Student: The target is a cytochrome b5 heme-binding domain-containing protein from Daphnia: MNTSITDIDLSSLKKALTTATLSQQMVSLASNTFRLAASAITRLQQQQQREAELASLAHLPEYSLEQVSWHDQEDDCWIVLNDKVYNVTKLIHNHPGGSEVMMEQAGRDATLAFRSVGHSIDTIEQVDEFLVGILPAKERIYLRPAK

The starting antibody Fv, numbered sequentially along each chain, is: VH: EVQLVQSGAEVKKPGASVKVSCKASGYTYTSRYVYWVRQAPGQGLEWIGEIDTDDGSTNFNEKFKSRATLTVDTSTSTAYLELSSLRSEDTAVYYCARGRFASYWGQGTLVTVSS VL: DIQMTQSPSSLSASVGDRVTITCKASQNVYDMFAWFQQKPGKAPKGLIRSADNLASGVPSRFSGSGSGTDFTLTISSLQPEDFATYYCQQGYNGIWTFGQGTKVEIK

Structure prediction before any mutation:
Amino acid sequence: MNTSITDIDLSSLKKALTTATLSQQMVSLASNTFRLAASAITRLQQQQQREAELASLAHLPEYSLEQVSWHDQEDDCWIVLNDKVYNVTKLIHNHPGGSEVMMEQAGRDATLAFRSVGHSIDTIEQVDEFLVGILPAKERIYLRPAK
Amino acid sequence: EVQLVQSGAEVKKPGASVKVSCKASGYTYTSRYVYWVRQAPGQGLEWIGEIDTDDGSTNFNEKFKSRATLTVDTSTSTAYLELSSLRSEDTAVYYCARGRFASYWGQGTLVTVSS
Amino acid sequence: DIQMTQSPSSLSASVGDRVTITCKASQNVYDMFAWFQQKPGKAPKGLIRSADNLASGVPSRFSGSGSGTDFTLTISSLQPEDFATYYCQQGYNGIWTFGQGTKVEIK
Repeated sequence: MNTSITDIDLSSLKKALTTATLSQQMVSLASNTFRLAASAITRLQQQQQREAELASLAHLPEYSLEQVSWHDQEDDCWIVLNDKVYNVTKLIHNHPGGSEVMMEQAGRDATLAFRSVGHSIDTIEQVDEFLVGILPAKERIYLRPAK
Repeated sequence: EVQLVQSGAEVKKPGASVKVSCKASGYTYTSRYVYWVRQAPGQGLEWIGEIDTDDGSTNFNEKFKSRATLTVDTSTSTAYLELSSLRSEDTAVYYCARGRFASYWGQGTLVTVSS
Repeated sequence: DIQMTQSPSSLSASVGDRVTITCKASQNVYDMFAWFQQKPGKAPKGLIRSADNLASGVPSRFSGSGSGTDFTLTISSLQPEDFATYYCQQGYNGIWTFGQGTKVEIK
């Protein structure tokens, strides 16, 4: 599928940007063209990453936010992170110092709360073994397919 | 350990209002919803409604929607049920509960409506 | 409104018996379903959450099963302290409905 920006010949763009004898007008035009091409490449890479993640999750059951909200107890605790559903009950039992913060998000979408306390990708990777499902498409914010 | 303590028994005349309180203590983290359930003498459980303590939104059994008001005072960890235009059939024990499957229940508040 | 039909309305059983109580929802409630126990003069107590999750501190002789519209509470070996009334409850779409209750009497 072609986008007008992704069809730009990067070899031709680079040649335009490396000729140091160009006029001020030619340098400005080449710089603007390079910014547009770089932005388009970044968006394509992000879309490809999103599509690959969705495909890897296709086998998981769907749980609505309402269903997740029923799992809000110390002995039955689910959270949602980036549209994915995690059963974190064992994490709460194994991490008593952090259990109060986790329980505030029990049965809820915890994505923003995780980011506000500075959780790293390593912390997110630690919860991957507790993945149990994904939100239905209509409730997804982060893993939406392009239409 | 979480405890839910409700206000004491009330005797009301038909047409009056009653306000039942439910104070949570011993809480290490916040359950989002507070539920209200009543039980008339010799009868089963009847759901009145719920309030979301995060934003104050409510859901009601349609039977009570026009007469029931649910509020929460987060500074005192106290939820309130107000039921207006009382009738004799509103005589019941009124319970508050917290947690999605009502893991914690108050002790109940007997409200008697009689002339 | 979702109707919850509980069966039987009462039963009499001996200590050690296997007891089964069923509950039928008038429409799909997924696993947004619970069982409660209530003894005379006491508040209800949660037994089973999300159809089959045993609440903390509830003896393992209690179990729940089912999803969608048909749910079952089983007491594998009835004990004297299990004399109570049992209620099923659904909570789909933020609206609760209770079954009418099942009174379990010990012979």

Tutor: All structures and outcomes here are computed predictions about the interface, not measurements.

Student: What happens with G to S at heavy-chain position 99 and Y to K at light-chain position 92?

Tutor: Predicted binding is improved, so this variant becomes the parent. In CDR-H3, glycine only grazes target Q73, whereas serine's hydroxyl allows a hydrogen bond. Position 92 stays marginal to target E66. The new bond may explain the gain, but neither change is isolated.

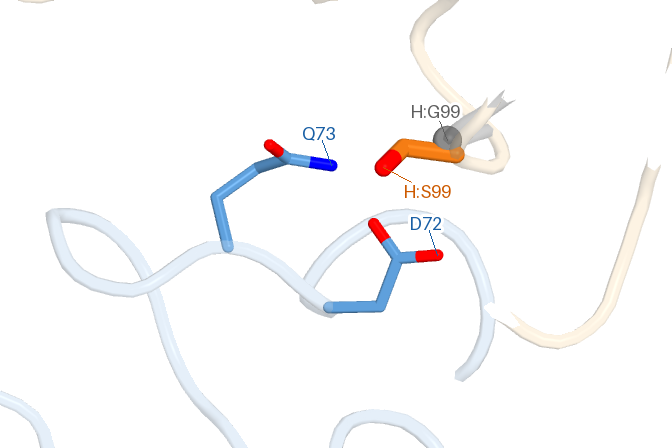
Heavy-chain G to S at 99 near target D72 and Q73, with the old side chain gray, the new orange and target residues blue. Here and below, any dashes link polar atoms that lie close in one sampled model; some don't hold up in repeat predictions, and the text doesn't count them.

Student: What about light-chain M to F at 32 and R to N at 49?

Tutor: Predicted binding is sharply reduced, with no reliable pose. In CDR-L1, M32 packs against the target's helical E66, Q67 and W70. Framework R49 forms salt bridges with target D75 and D76, which neutral asparagine cannot replace.

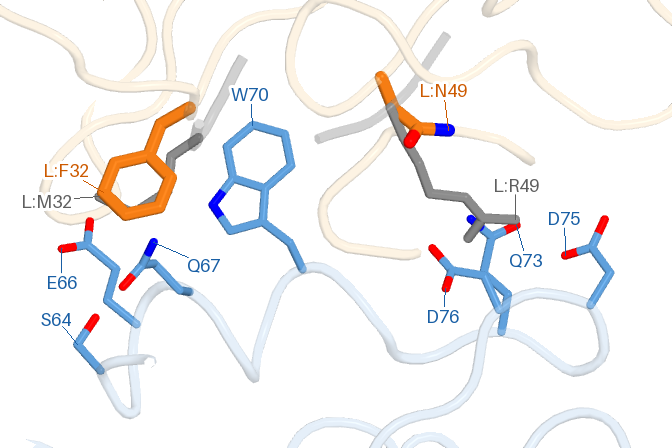
Light-chain M to F at 32 and R to N at 49, with target E66, Q67, W70, D75 and D76.

Student: And light-chain S to R at 56 with G to F at 91?

Tutor: This scores far below the parent, and its placement is uncertain. S56 lies against target D75 and makes a backbone hydrogen bond there, while G91 skims target E66 and W70. Either larger side chain might crowd the interface.

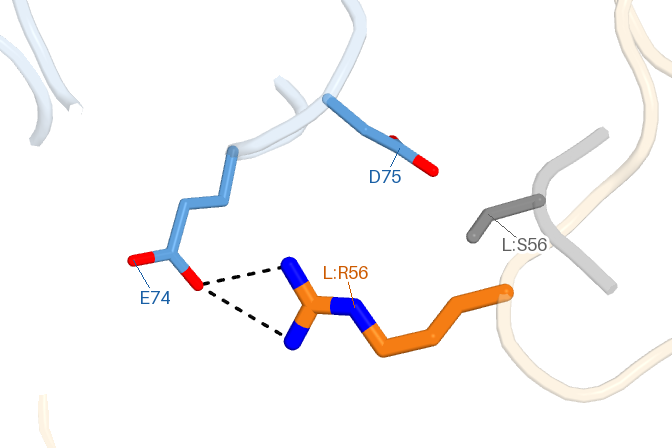
Light-chain S to R at 56, near target E74 and D75.

Student: Suppose S becomes T at heavy-chain 103 and S becomes L at light-chain 50?

Tutor: The predicted effect is strongly negative, leaving no dependable pose. The parent's serines hydrogen-bond to target Q73 and H71, respectively. Threonine keeps a hydroxyl and leucine loses it, but either could be responsible.

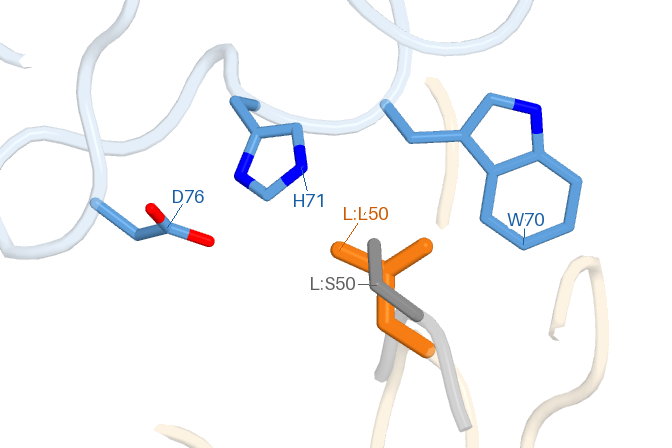
Light-chain S to L at 50, near target W70, H71 and D76.

Student: How about F to Q at heavy-chain 101 with M to V at light-chain 32?

Tutor: It underperforms in silico. Where F101 only brushes target D72, glutamine packs against target W70 and hydrogen-bonds to its backbone and to target D76. The shorter valine keeps target W70 but loses E66 and Q67, which may outweigh those gains.

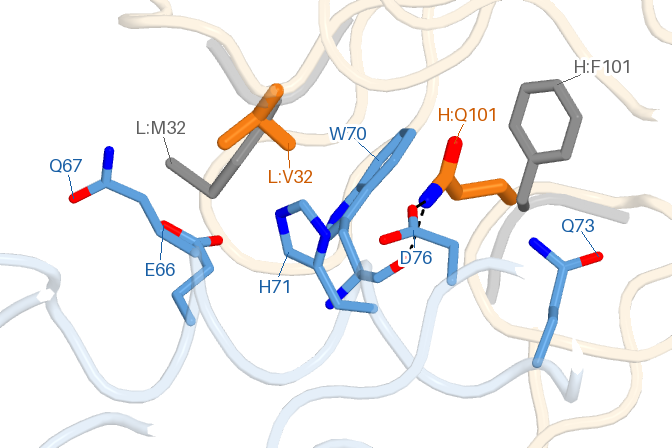
Heavy-chain F to Q at 101 and light-chain M to V at 32, with target E66, Q67, W70 and D76.

Student: What of S to G at heavy-chain 103 and F to V at light-chain 33?

Tutor: This outperforms the parent in silico and replaces it. Glycine gives up the hydrogen bond to target Q73, and position 33 hardly reaches target W70 before or after. The contacts do not explain the gain.

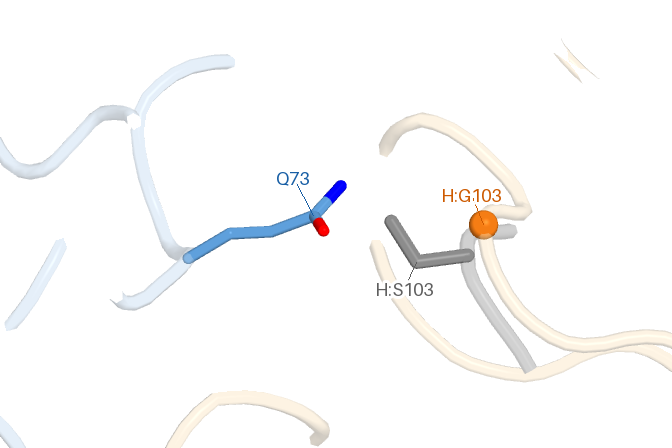
Heavy-chain S to G at 103, beside target Q73.

Student: And light-chain M to E at 32 with G to Q at 94?

Tutor: Predicted binding drops steeply, and no clear pose emerges. Glutamate would bring negative charge beside target E66, possibly repelling it. In CDR-L3, G94 makes a backbone hydrogen bond to that residue, which a larger side chain might disturb.

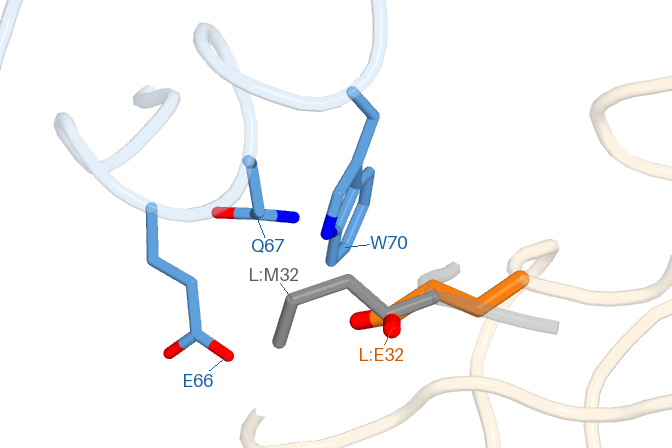
Light-chain M to E at 32, near target E66, Q67 and W70.

Student: What if S returns to G at heavy-chain 99, with N to I at light-chain 93?

Tutor: The variant scores well below the parent. Position 99 loses its hydrogen bond to target Q73 and merely grazes D72, while isoleucine keeps the backbone bond to target E66. That fits a useful serine, though isoleucine may also carry a cost.

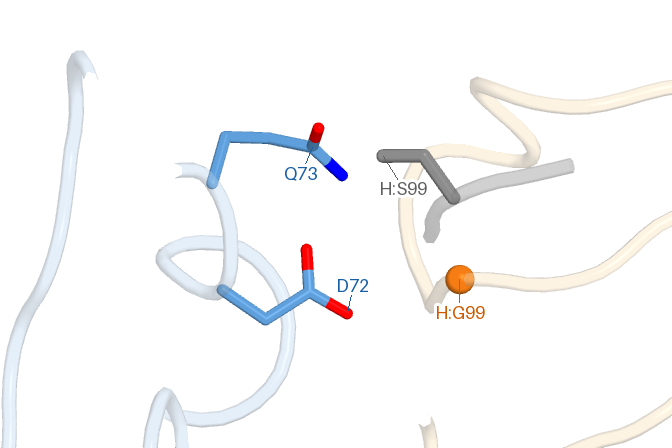
Heavy-chain S to G at 99, near target D72 and Q73.

Student: How does M to L at light-chain 32 fare alone?

Tutor: The predicted effect is positive, making this the new parent. Leucine packs against the same target E66, Q67 and W70. It is similarly hydrophobic but less flexible, so it may fit this helix surface more snugly.

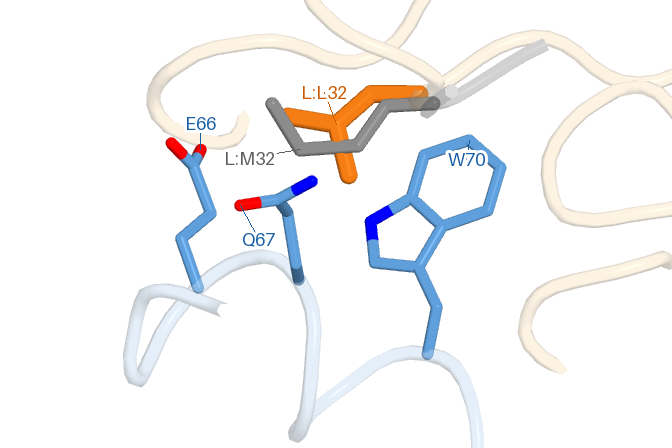
Light-chain M to L at 32, against target E66, Q67 and W70.

Student: And light-chain L to I at 32 with N to R at 93?

Tutor: It underperforms badly in silico, without a trustworthy pose. Isoleucine branches nearer the backbone, which could spoil leucine's packing on the target helix. Alternatively, arginine could upset position 93's backbone bond to target E66.

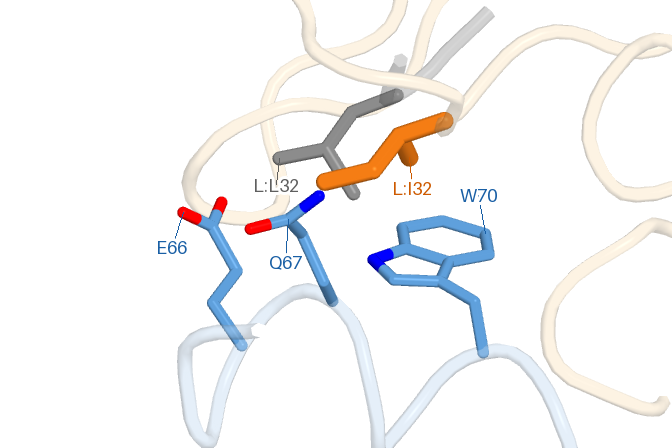
Light-chain L to I at 32, near target E66, Q67 and W70.

Student: What about just L to F at light-chain 32?

Tutor: Predicted binding is greatly reduced. Phenylalanine still packs against target E66, Q67 and W70, but light-chain D31 and S50 lose their hydrogen bonds to target Q67 and H71. New bonds, from heavy-chain R100 to target S69 and light-chain R49 to target Q73, do not compensate. The bulky ring probably shifts the fit.

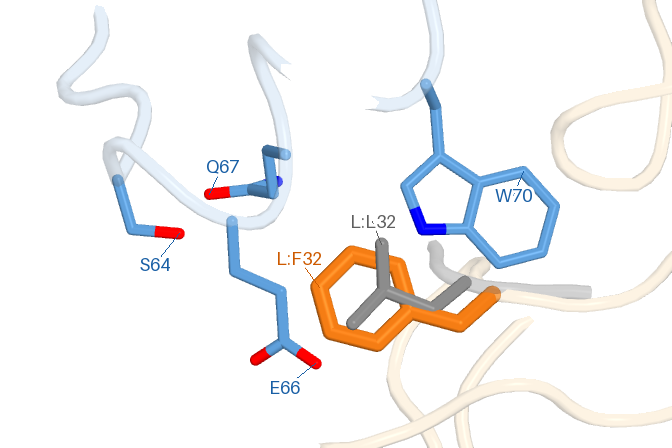
Light-chain L to F at 32, with target S64, E66, Q67 and W70.

Student: And D to G at light-chain 31?

Tutor: This scores far below the parent. Aspartate packs against target Q67 and hydrogen-bonds to it, whereas glycine makes no lasting contact. Heavy-chain R100 gains packing on target S69, and light-chain G94 a backbone bond to target E66, but these apparently cannot replace it.

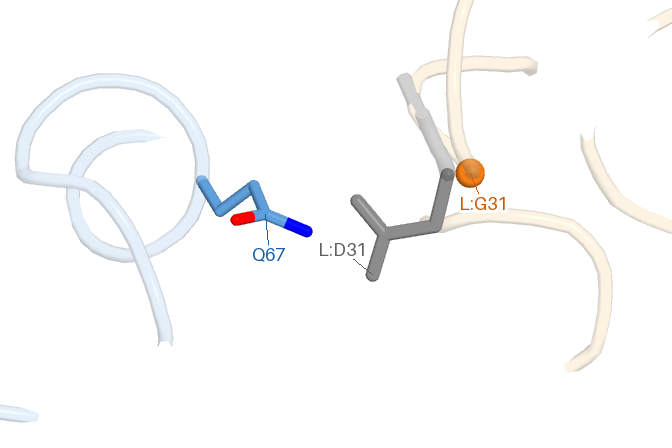
Light-chain D to G at 31, beside target Q67.

Student: What follows from heavy-chain Y to R at 29 and R to V at 100?

Tutor: The predicted effect is severely negative, and the pose is unresolved. In CDR-H1, Y29 hydrogen-bonds to target E74 and packs against E74 and M103, while R100 lies against target W70. Losing either the ring or arginine's long reach could matter.

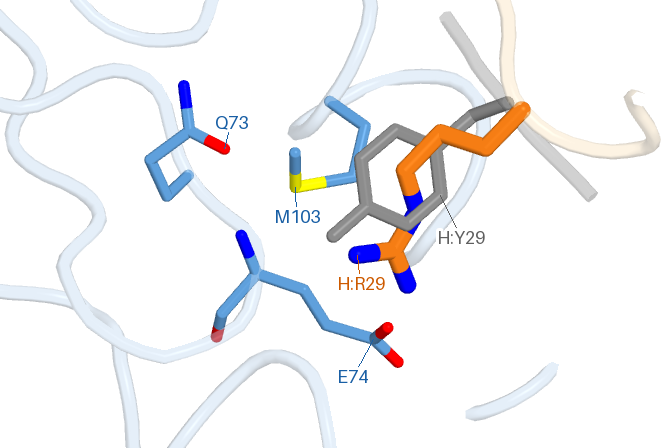
Heavy-chain Y to R at 29, laid onto the parent's pose, with target Q73, E74 and M103.

Student: How about R to S at heavy-chain 32 and N to L at light-chain 53?

Tutor: Predicted binding is reduced. Serine removes a like-charge pairing with target R108, but also the packing there. In CDR-L2, leucine cannot keep asparagine's hydrogen bond to target D76, and only skims H71 and D76.

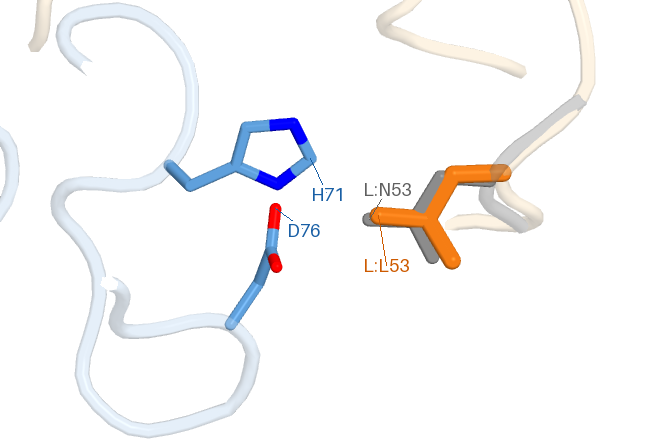
Light-chain N to L at 53, near target H71 and D76.

Student: And the same N to L at light-chain 53, with Y to F at heavy-chain 29?

Tutor: It underperforms the parent in silico. The bond to target D76 is again lost, and phenylalanine, lacking the hydroxyl, disengages from target E74 and M103. Heavy-chain R32 leaves target R108 for the D72 backbone, and heavy-chain R98 engages target Q73 and E74, evidently without making up the loss.

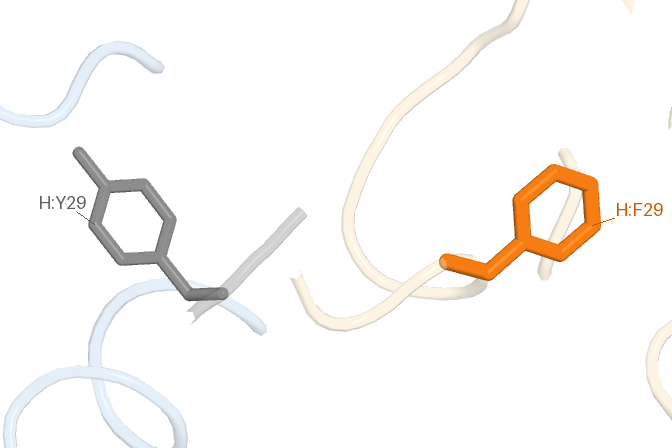
Heavy-chain Y to F at 29, with the old binder laid onto the new pose and no target residue near enough to draw.

Student: What about light-chain S to N at 50 with N to H at 93?

Tutor: The variant scores much lower than the parent. Asparagine trades serine's hydrogen bond to target H71 for packing against W70 and H71, while histidine keeps the backbone bond to target E66. The lost bond is a plausible cause, though not isolated.

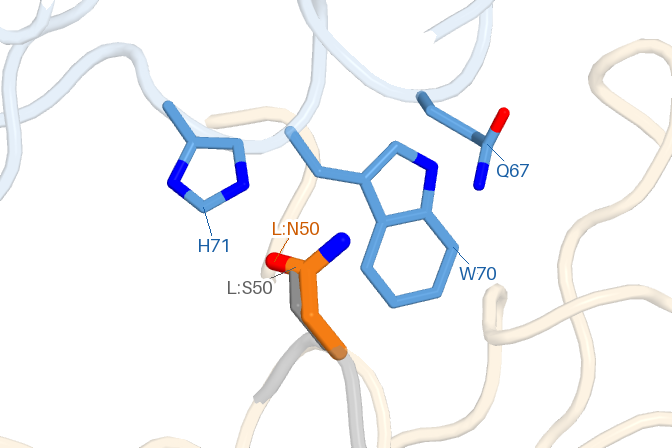
Light-chain S to N at 50, near target Q67, W70 and H71.

Student: Which design is best overall?

Tutor: The one carrying heavy-chain S99 and G103 with light-chain L32, V33 and K92. Its predicted binding is greatly improved over the start, with moderate confidence in the interface: VH: EVQLVQSGAEVKKPGASVKVSCKASGYTYTSRYVYWVRQAPGQGLEWIGEIDTDDGSTNFNEKFKSRATLTVDTSTSTAYLELSSLRSEDTAVYYCARSRFAGYWGQGTLVTVSS VL: DIQMTQSPSSLSASVGDRVTITCKASQNVYDLVAWFQQKPGKAPKGLIRSADNLASGVPSRFSGSGSGTDFTLTISSLQPEDFATYYCQQGKNGIWTFGQGTKVEIK

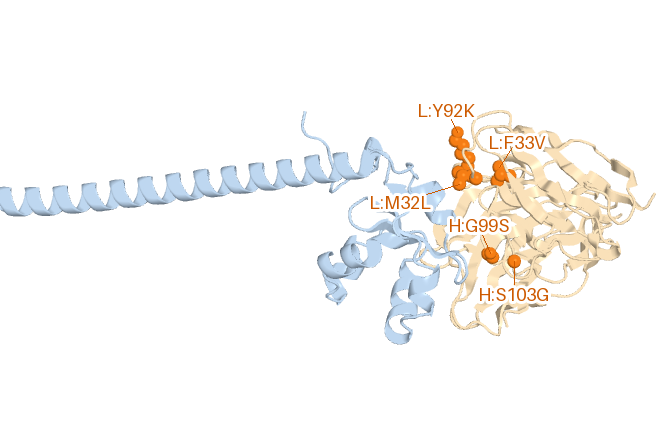
The final complex, with the target pale blue, the binder pale orange and side chains that differ from the start as orange spheres.

Student: So what does this target want from a binder?

Tutor: Most clearly, the predictions favor leucine at light-chain 32, against the helical target residues E66, Q67 and W70, and aspartate at light-chain 31 to hydrogen-bond with Q67. They disfavor phenylalanine at 32 and glycine at 31.

The rest is less certain, because it rests on paired changes and modelled contacts. On the light chain, the predictions favor positive R49 against target D75 and D76, and small polar residues nearby: S50 for target H71, N53 for D76 and S56 for D75. Light-chain N93 holds target E66 through a backbone bond, yet every variant replacing it scores lower.

On the heavy chain, they favor serine at 99, tyrosine at 29 for target E74 and M103, and the long R100 side chain against target W70. Heavy-chain F101 packs against target Q73 and D54 pairs with target R108, though D54 is never varied. Overall, the predictions argue against adding bulk at small interface residues or swapping hydrogen-bonding side chains for hydrophobic ones.